Substitutions in an antibody Fv modelled against a Burkholderia acyl carrier protein

The starting design was an antibody Fv that sat with both its heavy and light chains against the target, an acyl carrier protein from Burkholderia. All structures and binding outcomes here were predicted by computation, and none came from an assay.

Target sequence: MTHTIDITETIHNTCRSVLGIPDLQSDEDFFERGVSSLTIVELQIQIEQLVQRQVPTSKLMAAPTVQGWSQVYREAAAS

Starting design: VH: QVQLVQSGSELKKPGASVKVSCKASGYTFTDHTMNWVRQAPGQGLEWMGWIKPKIGMLTYAQGFTGRFVFSLDTSVSTAYLQISSLKAEDTAVYYCARKFRLRPGRYSTLSGLDVWGQGTTVTVSS VL: DIQMTQSPSTLSASVGDRVTITCRASQSVSNGLAWYQQKPGKAPKLLIYKASNLQSGVPSRFSGSGSGTEFTLTISSLQPDDFATYYCQQDFLIPRTFGQGTKLEIK

Structure prediction before any mutation:
């Protein structure tokens, strides 16, 4: 039986791991923690491989937090 | 203690430029995002955008991507709003407002604008 | 862009009344909502952030609730100092957007 993907938990864990910010909170702005725009795009690529969904980068930039990305990817479930 | 003091009111003709200053005191200027908010006479509040001083990142709301420029001078803890090619519709009160930080190293995007400047009235008339 | 709609647009009330102002978002803003008070000729003042957190120095008669698309500001017993215009603001997506305001007037 395959494990059901929790999009929020997957995004949170991936962000903490890939960005090297183990205390990252779900409502924290990635840019204020020193993450570059290039790193954001690289993070997007990794997350999309894990959750098997694609979204426009502009939607992710509009809410650059785990909480915001979770909502964006959840709403894209039909892709 | 924490204070944002804006430059004085301006009376301008159409086509001129204006530069509004917002001097911060009582806190570490680079630790807080600076927002600009417009209020036209008798109207509500309109978010213009922000600047993140630590990284110099600018974000403009869609209606403000042309003639409006945010800038900083961190050496004097001052933010600026410049409006070029002024139009009558630019007549408004312009506020600077900082986004508060819950504690050192914690940058919640869900915090509000806790300190506001007193506002600068820009009047554009012929 | 997220549209924020306040109701009512104008509210008449007396000192001592309990007042409720609502704010509706055109899509979910999670708990990313702030409330501001503005008096004529003055800058706005932050009352509530993250839907329900009372800002330091704000009287406890103010409270906020809600999440997602529907939010409420409540003043449990109106004081003379509370007659003002109130704005909600979603603080979840860029661009940030304000509600159109609710003017609270003395009856």
């Amino acid at each position: 039986m395959t494990h059901t993907i929790d999009i929020t938990e997957t995004i949170h864990n991936t962000c903490r791991s890939v960005l090297g910010i183990p205390d990252l909170q779900s409502d924290e702005d990635f840019f204020e923690r020193g993450v570059s725009s290039l790193t954001i795009v690289e993070l997007q690529i990794q997350i999309e491989q894990l959750v098997q969904r694609q979204v426009p980068t502009s939607k992710l930039m509009a809410a650059p937090t785990v909480q915001g990305w979770s909502q964006v990817y959840r709403e894209a479930a039909a892709s | 203690q924490v204070q944002l003091v804006q430059s004085g009111s301006e009376l301008k003709k159409p086509g001129a430029s204006v530069k509004v200053s917002c001097k911060a005191s009582g806190y570490t200027f680079t630790d807080h995002t600076m927002n600009w908010v417009r209020q036209a006479p008798g109207q509500g509040l309109e978010w213009m955008g922000w600047i993140k001083p630590k990284i110099g990142m600018l974000t403009y709301a869609q209606g403000f991507t042309g003639r409006f420029v945010f800038s900083l001078d961190t050496s004097v803890s001052t933010a600026y709003l410049q409006i070029s090619s002024l139009k009558a519709e630019d007549t408004a009160v312009y506020y600077c407002a900082r986004k508060f930080r819950l504690r050192p190293g914690r940058y919640s995007t869900l915090s509000g604008l806790d300190v506001w400047g007193q506002g600068t009235t820009v009047t554009v008339s012929s | 862009d997220i549209q924020m709609t306040q109701s009512p647009s104008t509210l008449s009330a007396s000192v001592g009344d309990r007042v409720t102002i609502t704010c509706r978002a055109s899509q979910s803003v999670s708990n990313g909502l702030a409330w501001y008070q503005q008096k004529p000729g003055k800058a706005p003042k932050l009352l509530i952030y993250k839907a329900s957190n009372l800002q330091s120095g704000v009287p406890s008669r103010f409270s906020g609730s809600g999440s997602g698309t529907e939010f409420t500001l409540t003043i449990s017993s109106l004081q003379p100092d509370d007659f003002a215009t109130y704005y909600c603001q979603q603080d979840f997506l860029i661009p940030r957007t304000f509600g159109q305001g609710t003017k609270l007037e003395i009856k």

Residues are numbered sequentially along each chain, without an antibody numbering scheme. Binder residues are labelled heavy or light, and all others belong to the target. The heavy CDRs covered Phe31, Glu32 and Arg33 on a target helix and the preceding loop, including Asp27 and Asp29. The light chain lay mainly against Ala62, Ala63 and the helix bearing Gln67, Gly68 and Gln71. Each design was built from and compared with the incumbent, the best design up to that point.

1. Heavy Thr109 to Lys altered a CDR-H3 residue that hydrogen-bonded to the backbone of Asp27 and packed against Asp29 and Thr65. The design was expected to be a weaker binder, and it had no reliable pose. Although lysine complements nearby acids in charge, its length may have been hard to accommodate so close to the target backbone.

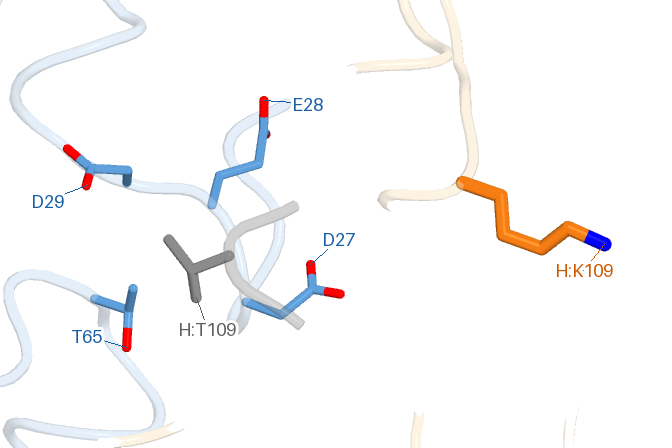
Heavy Thr109 to Lys, laid onto the earlier pose near Asp27, Asp29 and Thr65, with the old side chain gray, the new one orange and target residues blue. Dashes in these pictures mark polar contacts in a single prediction; the text goes by what most predictions agree on, which may be fewer bonds.

2. Heavy Tyr107 to Arg, light Asn31 to Tyr and light Phe92 to Ser came together. The tyrosine had packed against Glu32 and Arg33, the asparagine had hydrogen-bonded to Gln67, and the phenylalanine had covered Gln67, Gly68 and Gln71. A much weaker binder was expected. No pose was dependable, and the loss could not be assigned to one substitution.

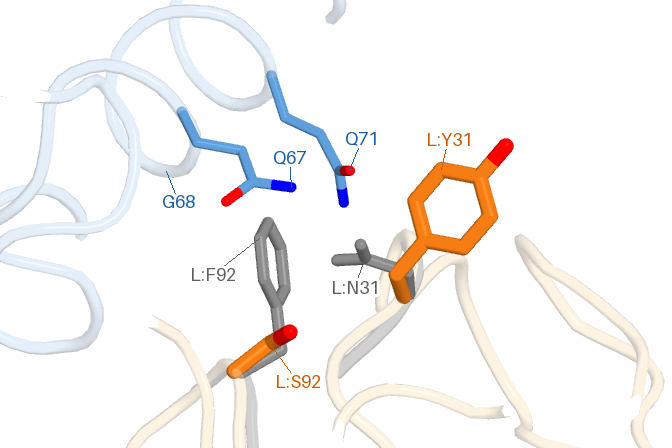
Light Phe92 to Ser and light Asn31 to Tyr, laid onto the earlier pose near Gln67, Gly68 and Gln71.

3. Heavy Gly105 to Phe, Arg106 to Pro and Ser108 to Leu all fell in CDR-H3. The glycine had made no steady contact, the arginine had rested on Gln25, and the serine had grazed Asp27. This design was expected to be a far weaker binder, and its placement was uncertain. Losing a glycine while gaining a proline may have reshaped the loop.

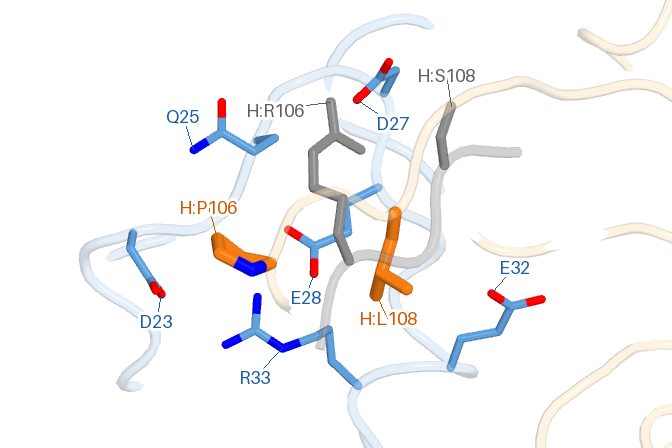
Heavy Arg106 to Pro and Ser108 to Leu, with Gln25, Asp27 and Glu28.

4. Light Leu93 to Trp replaced a CDR-L3 residue lying against Ala62 and Ala63. Expected to be a stronger binder, the design became the incumbent. The tryptophan kept those contacts and reached Gln71 and Val72, while light Ile94 gained packing on Pro64. The broad indole probably spanned a largely nonpolar surface that leucine only partly covered.

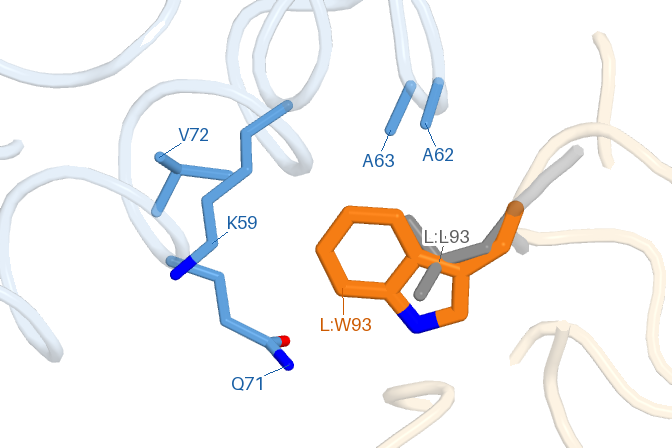
Light Leu93 to Trp, with Ala62, Ala63, Gln71 and Val72.

5. Heavy Tyr107 to Val, heavy Thr109 to Ile and light Phe92 to Thr were combined. In the incumbent, the tyrosine packed against Arg33, the threonine only brushed Asp27 and Glu28, and the phenylalanine covered Gln67, Gly68 and Gln71. The expected result was a much weaker binder, with no trustworthy pose. Exchanging aromatic rings for short, branched side chains may have cost packing on both chains.

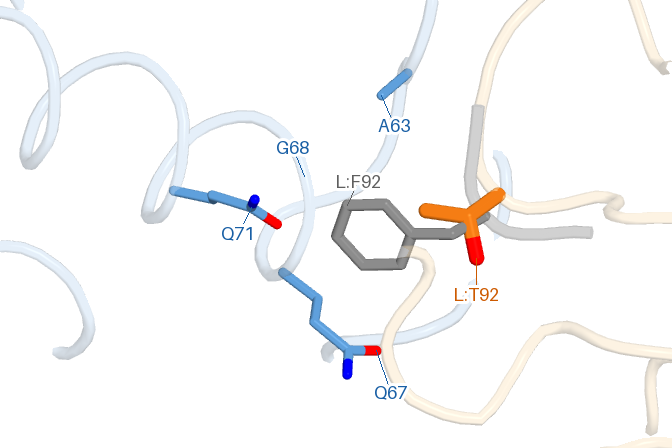
Light Phe92 to Thr, with Gln67, Gly68 and Gln71.

6. Heavy Gly105 to Glu, heavy Thr109 to Ser and light Ser28 to Asp were made together. The glycine had no steady partner, the threonine grazed Asp27 and Glu28, and the serine made a backbone hydrogen bond to Gln71. The design was expected to be a stronger binder and replaced the incumbent. Heavy Ser109 formed a backbone-to-backbone hydrogen bond with Asp27, light Asp28 kept the bond to Gln71 and added packing there, and heavy Glu105 just reached Glu28 and Arg33. A closer fit at either edge of the site may have helped, but no substitution was isolated.

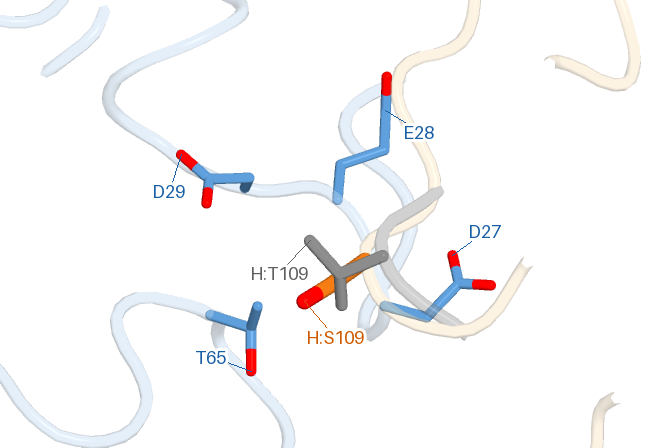
Heavy Thr109 to Ser, with Asp27, Glu28, Asp29 and Thr65.

7. Heavy Ile55 to Leu, heavy Ser108 to Tyr and light Lys50 to Phe changed residues that, respectively, packed on Phe31, hydrogen-bonded to Asp27 and formed a salt bridge with Asp27. A far weaker binder was expected, and no pose could be trusted. Replacing polar partners of Asp27 with bulky rings plausibly left its carboxylate poorly satisfied.

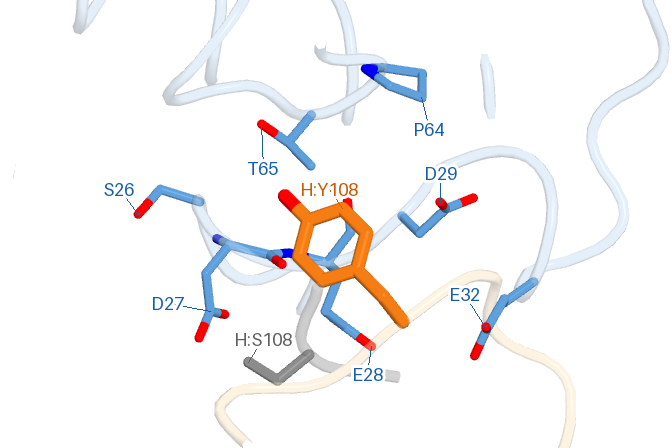
Heavy Ser108 to Tyr, laid onto the earlier pose near Asp27, Glu28 and Asp29.

8. Heavy Thr33 to Ile, heavy Ile55 to Phe and light Phe92 to Ser came next. The old residues had, in order, hydrogen-bonded to Glu32, leaned on Phe31, and covered Gln67, Gly68 and Gln71. The combination was expected to be a much weaker binder and could not be placed reliably. It shared the loss of light Phe92 with designs 2 and 5, which suggested, without proving, that this ring mattered.

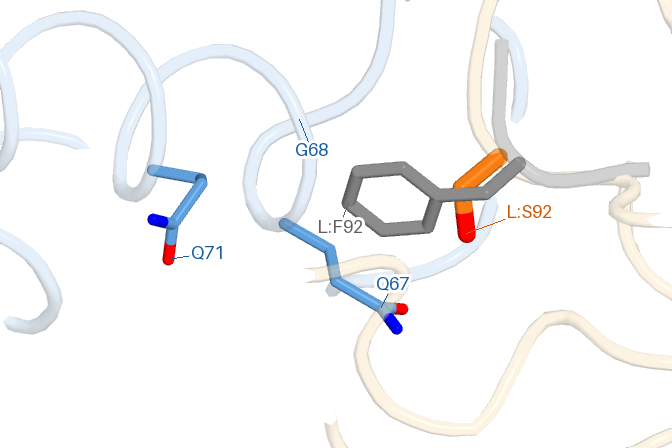
Light Phe92 to Ser, with Gln67, Gly68 and Gln71.

9. Heavy His32 to Ala, heavy Ser108 to Lys and light Trp93 to Leu were combined. The histidine had no steady contact, the serine hydrogen-bonded to Asp27, and the tryptophan spanned Ala62, Ala63, Gln71 and Val72. The design was expected to be a far weaker binder, and its pose was unresolved. Undoing the substitution from design 4 probably contributed, although the heavy-chain changes may have done so too.

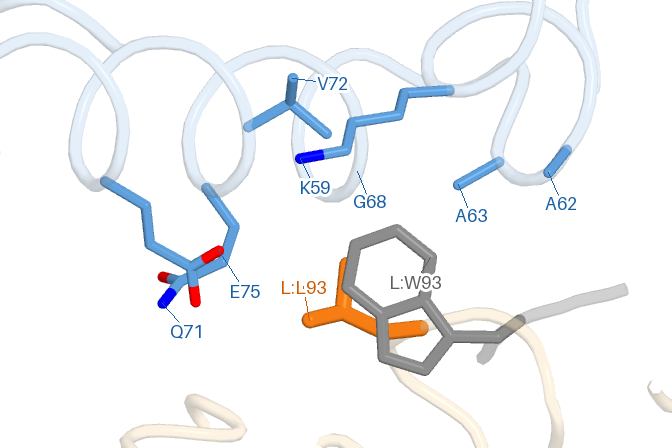
Light Trp93 to Leu, with Ala62, Ala63, Gln71 and Val72.

10. Heavy Tyr107 to Phe removed the hydroxyl from a residue that packed against Glu32 and Arg33 and made backbone hydrogen bonds with Glu28 and Asp29. An about equally strong binder was expected, so the incumbent stayed. Phenylalanine preserved all those contacts, suggesting that the hydroxyl contributed little.

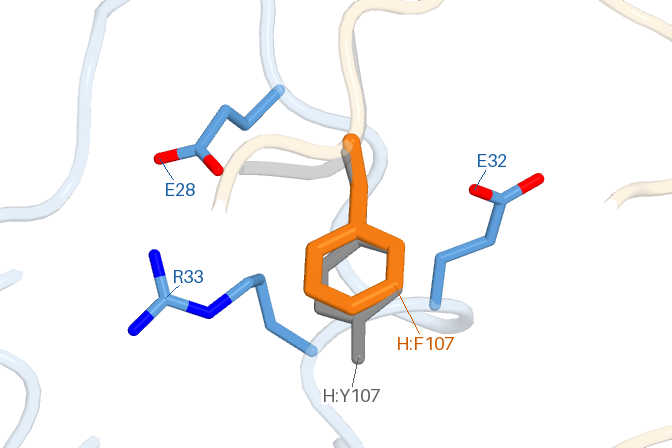
Heavy Tyr107 to Phe, with Glu28, Glu32 and Arg33.

11. Light Phe92 to Leu changed only the residue covering Gln67, Gly68 and Gln71. The design was expected to be a weaker binder. Leucine retained just the Gln67 contact, although light Trp93 picked up Gly68. Glycine leaves the helix surface exposed, and a flat ring probably lay across it better than a branched side chain could.

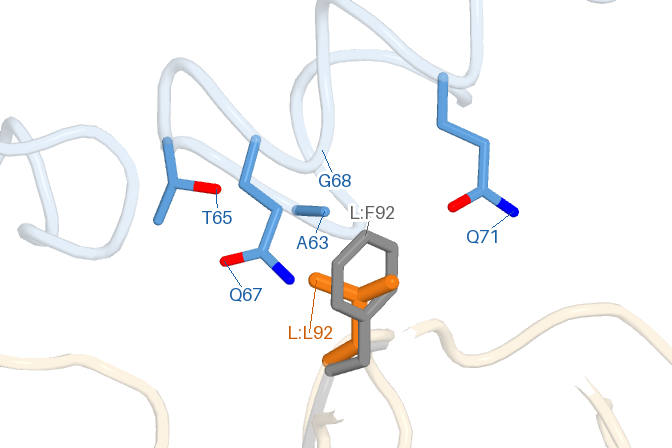
Light Phe92 to Leu, with Gln67, Gly68 and Gln71.

12. Heavy Thr33 to Lys, Arg106 to Leu and Tyr107 to Thr were made together. The threonine had hydrogen-bonded to Glu32, the arginine had rested on Gln25, and the tyrosine had packed against Glu32 and Arg33 while its backbone bonded to Glu28 and Asp29. The expectation was a much weaker binder, without a credible pose. Disturbed packing around Glu32 was a possible cause, but the individual effects could not be separated.

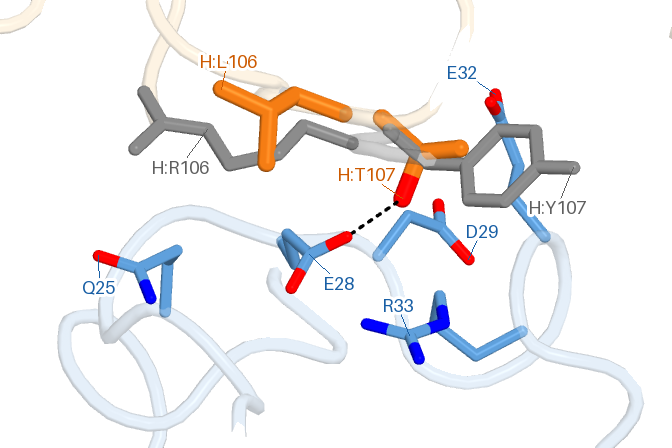
Heavy Tyr107 to Thr and Arg106 to Leu, with Gln25, Glu32 and Arg33.

13. Light Ile94 to Tyr replaced a CDR-L3 residue that packed on Ala62 and shared a backbone hydrogen bond with it. The design was expected to be a much stronger binder and became the incumbent. Tyrosine kept that bond, packed against Asp29, Phe31, Ala62 and Pro64, and hydrogen-bonded to Asp29. Heavy Trp50 gained packing on Phe31 and Glu32, and heavy Thr33 traded its hydrogen bond to Glu32 for packing. Heavy Lys52 lost its salt bridges with Asp29 and Glu32. Filling a mostly nonpolar site while offering Asp29 a hydroxyl apparently outweighed those losses.

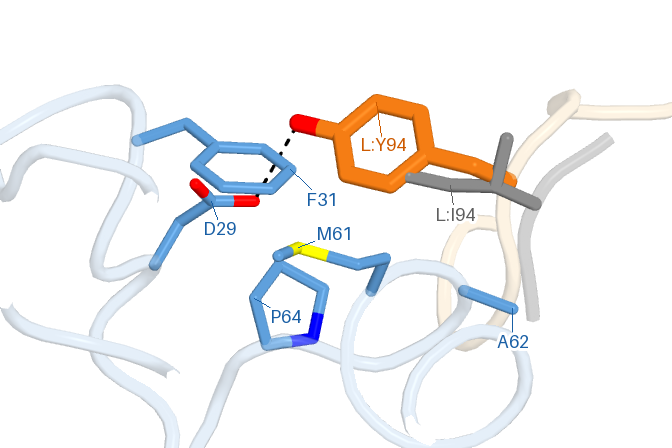
Light Ile94 to Tyr, with Asp29, Phe31, Ala62 and Pro64.

14. Heavy Lys52 to Leu changed a CDR-H2 residue that now only packed against Glu32. The design was expected to be a binder of similar strength and was not carried forward. Leucine kept the contact, while heavy Lys99 lost its packing on Glu32. With the salt bridges already gone, the charge at heavy position 52 seemed dispensable.

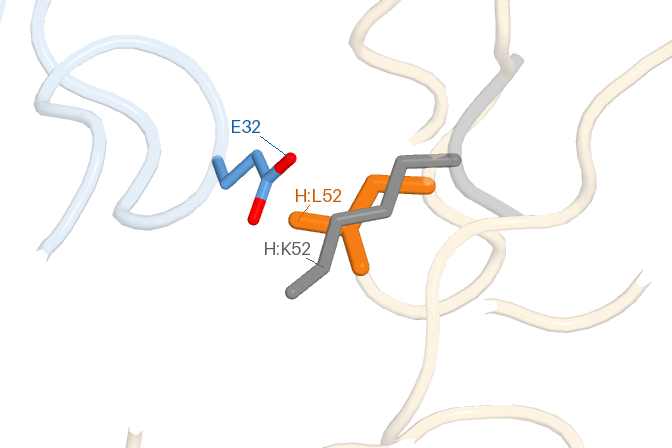
Heavy Lys52 to Leu, with Glu32.

15. Light Trp93 to Leu, this time alone, replaced the ring lying against Ala62, Ala63 and Val72. A weaker binder was expected. Leucine touched only Ala63, which agreed with design 4 and suggested that the reach of the indole still mattered beside light Tyr94.

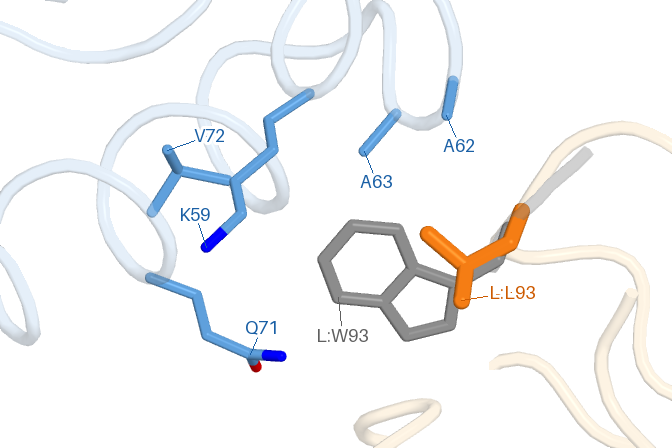
Light Trp93 to Leu, with Ala62, Ala63 and Val72.

16. Light Tyr94 to Arg replaced the residue that hydrogen-bonded to Asp29 and the Ala62 backbone and packed among Asp29, Phe31, Ala62 and Pro64. The design was expected to be a far weaker binder. Arginine formed a salt bridge with Asp29 and kept the Ala62 and Pro64 contacts, but missed Phe31. Light Arg96 lost its own salt bridge with Asp29, and light Ser30 its hydrogen bond to Gln67. Heavy Ser109 gained a bond to the Asp27 backbone, and light Trp93 gained packing on Gln71. The new charge probably just displaced an existing partner of Asp29, at the cost of aromatic packing.

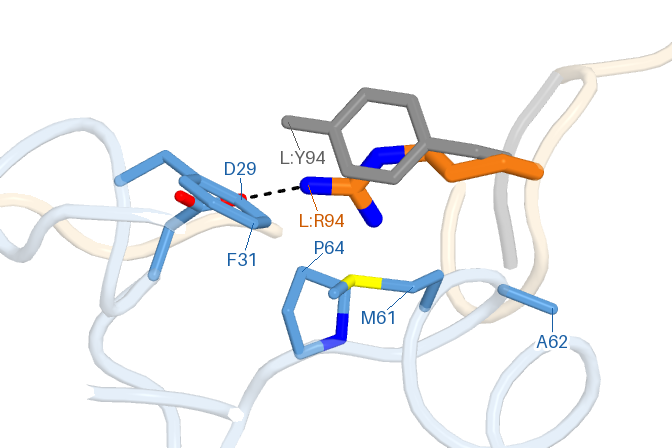
Light Tyr94 to Arg, with Asp29, Phe31, Ala62 and Pro64.

Design 13 was the best overall. It carried heavy Gly105 to Glu and Thr109 to Ser, and light Ser28 to Asp, Leu93 to Trp and Ile94 to Tyr. Its interface was modelled with confidence, and it was expected to be a much stronger binder than the starting design.

Final design: VH: QVQLVQSGSELKKPGASVKVSCKASGYTFTDHTMNWVRQAPGQGLEWMGWIKPKIGMLTYAQGFTGRFVFSLDTSVSTAYLQISSLKAEDTAVYYCARKFRLRPERYSSLSGLDVWGQGTTVTVSS VL: DIQMTQSPSTLSASVGDRVTITCRASQDVSNGLAWYQQKPGKAPKLLIYKASNLQSGVPSRFSGSGSGTEFTLTISSLQPDDFATYYCQQDFWYPRTFGQGTKLEIK

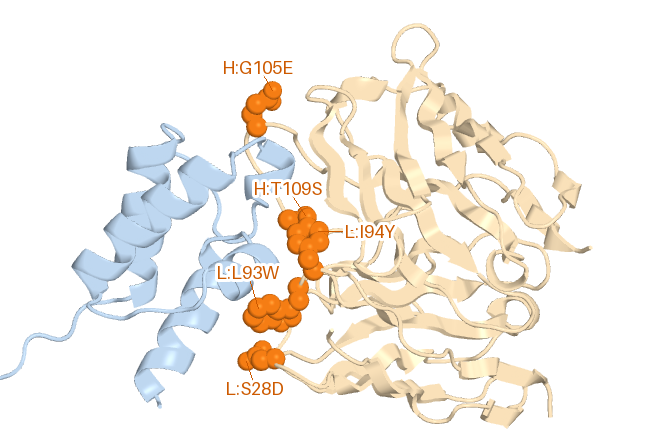
The whole final complex, with the target pale blue, the binder pale orange and side chains that differ from the start as orange spheres.

For this target, the predictions favored a run of aromatic residues in CDR-L3: light Phe92 flat across Gly68, light Trp93 reaching from Ala62 to Val72, and light Tyr94 against Phe31 and Pro64 with its hydroxyl available to Asp29. Around that core, the best model paired Asp27 with light Lys50, Asp29 with light Arg96 and Glu32 with heavy Lys99. Light Ser30 and Asn31 hydrogen-bonded to Gln67, and heavy Trp50 and Met57 covered Phe31, although none of these supporting residues was varied alone. Heavy position 107 accepted tyrosine or phenylalanine, and heavy position 52 accepted leucine once light Tyr94 was present. The predictions disfavored shrinking the CDR-L3 rings, and also placing a long, positive side chain at heavy 109 or light 94, despite the acids nearby.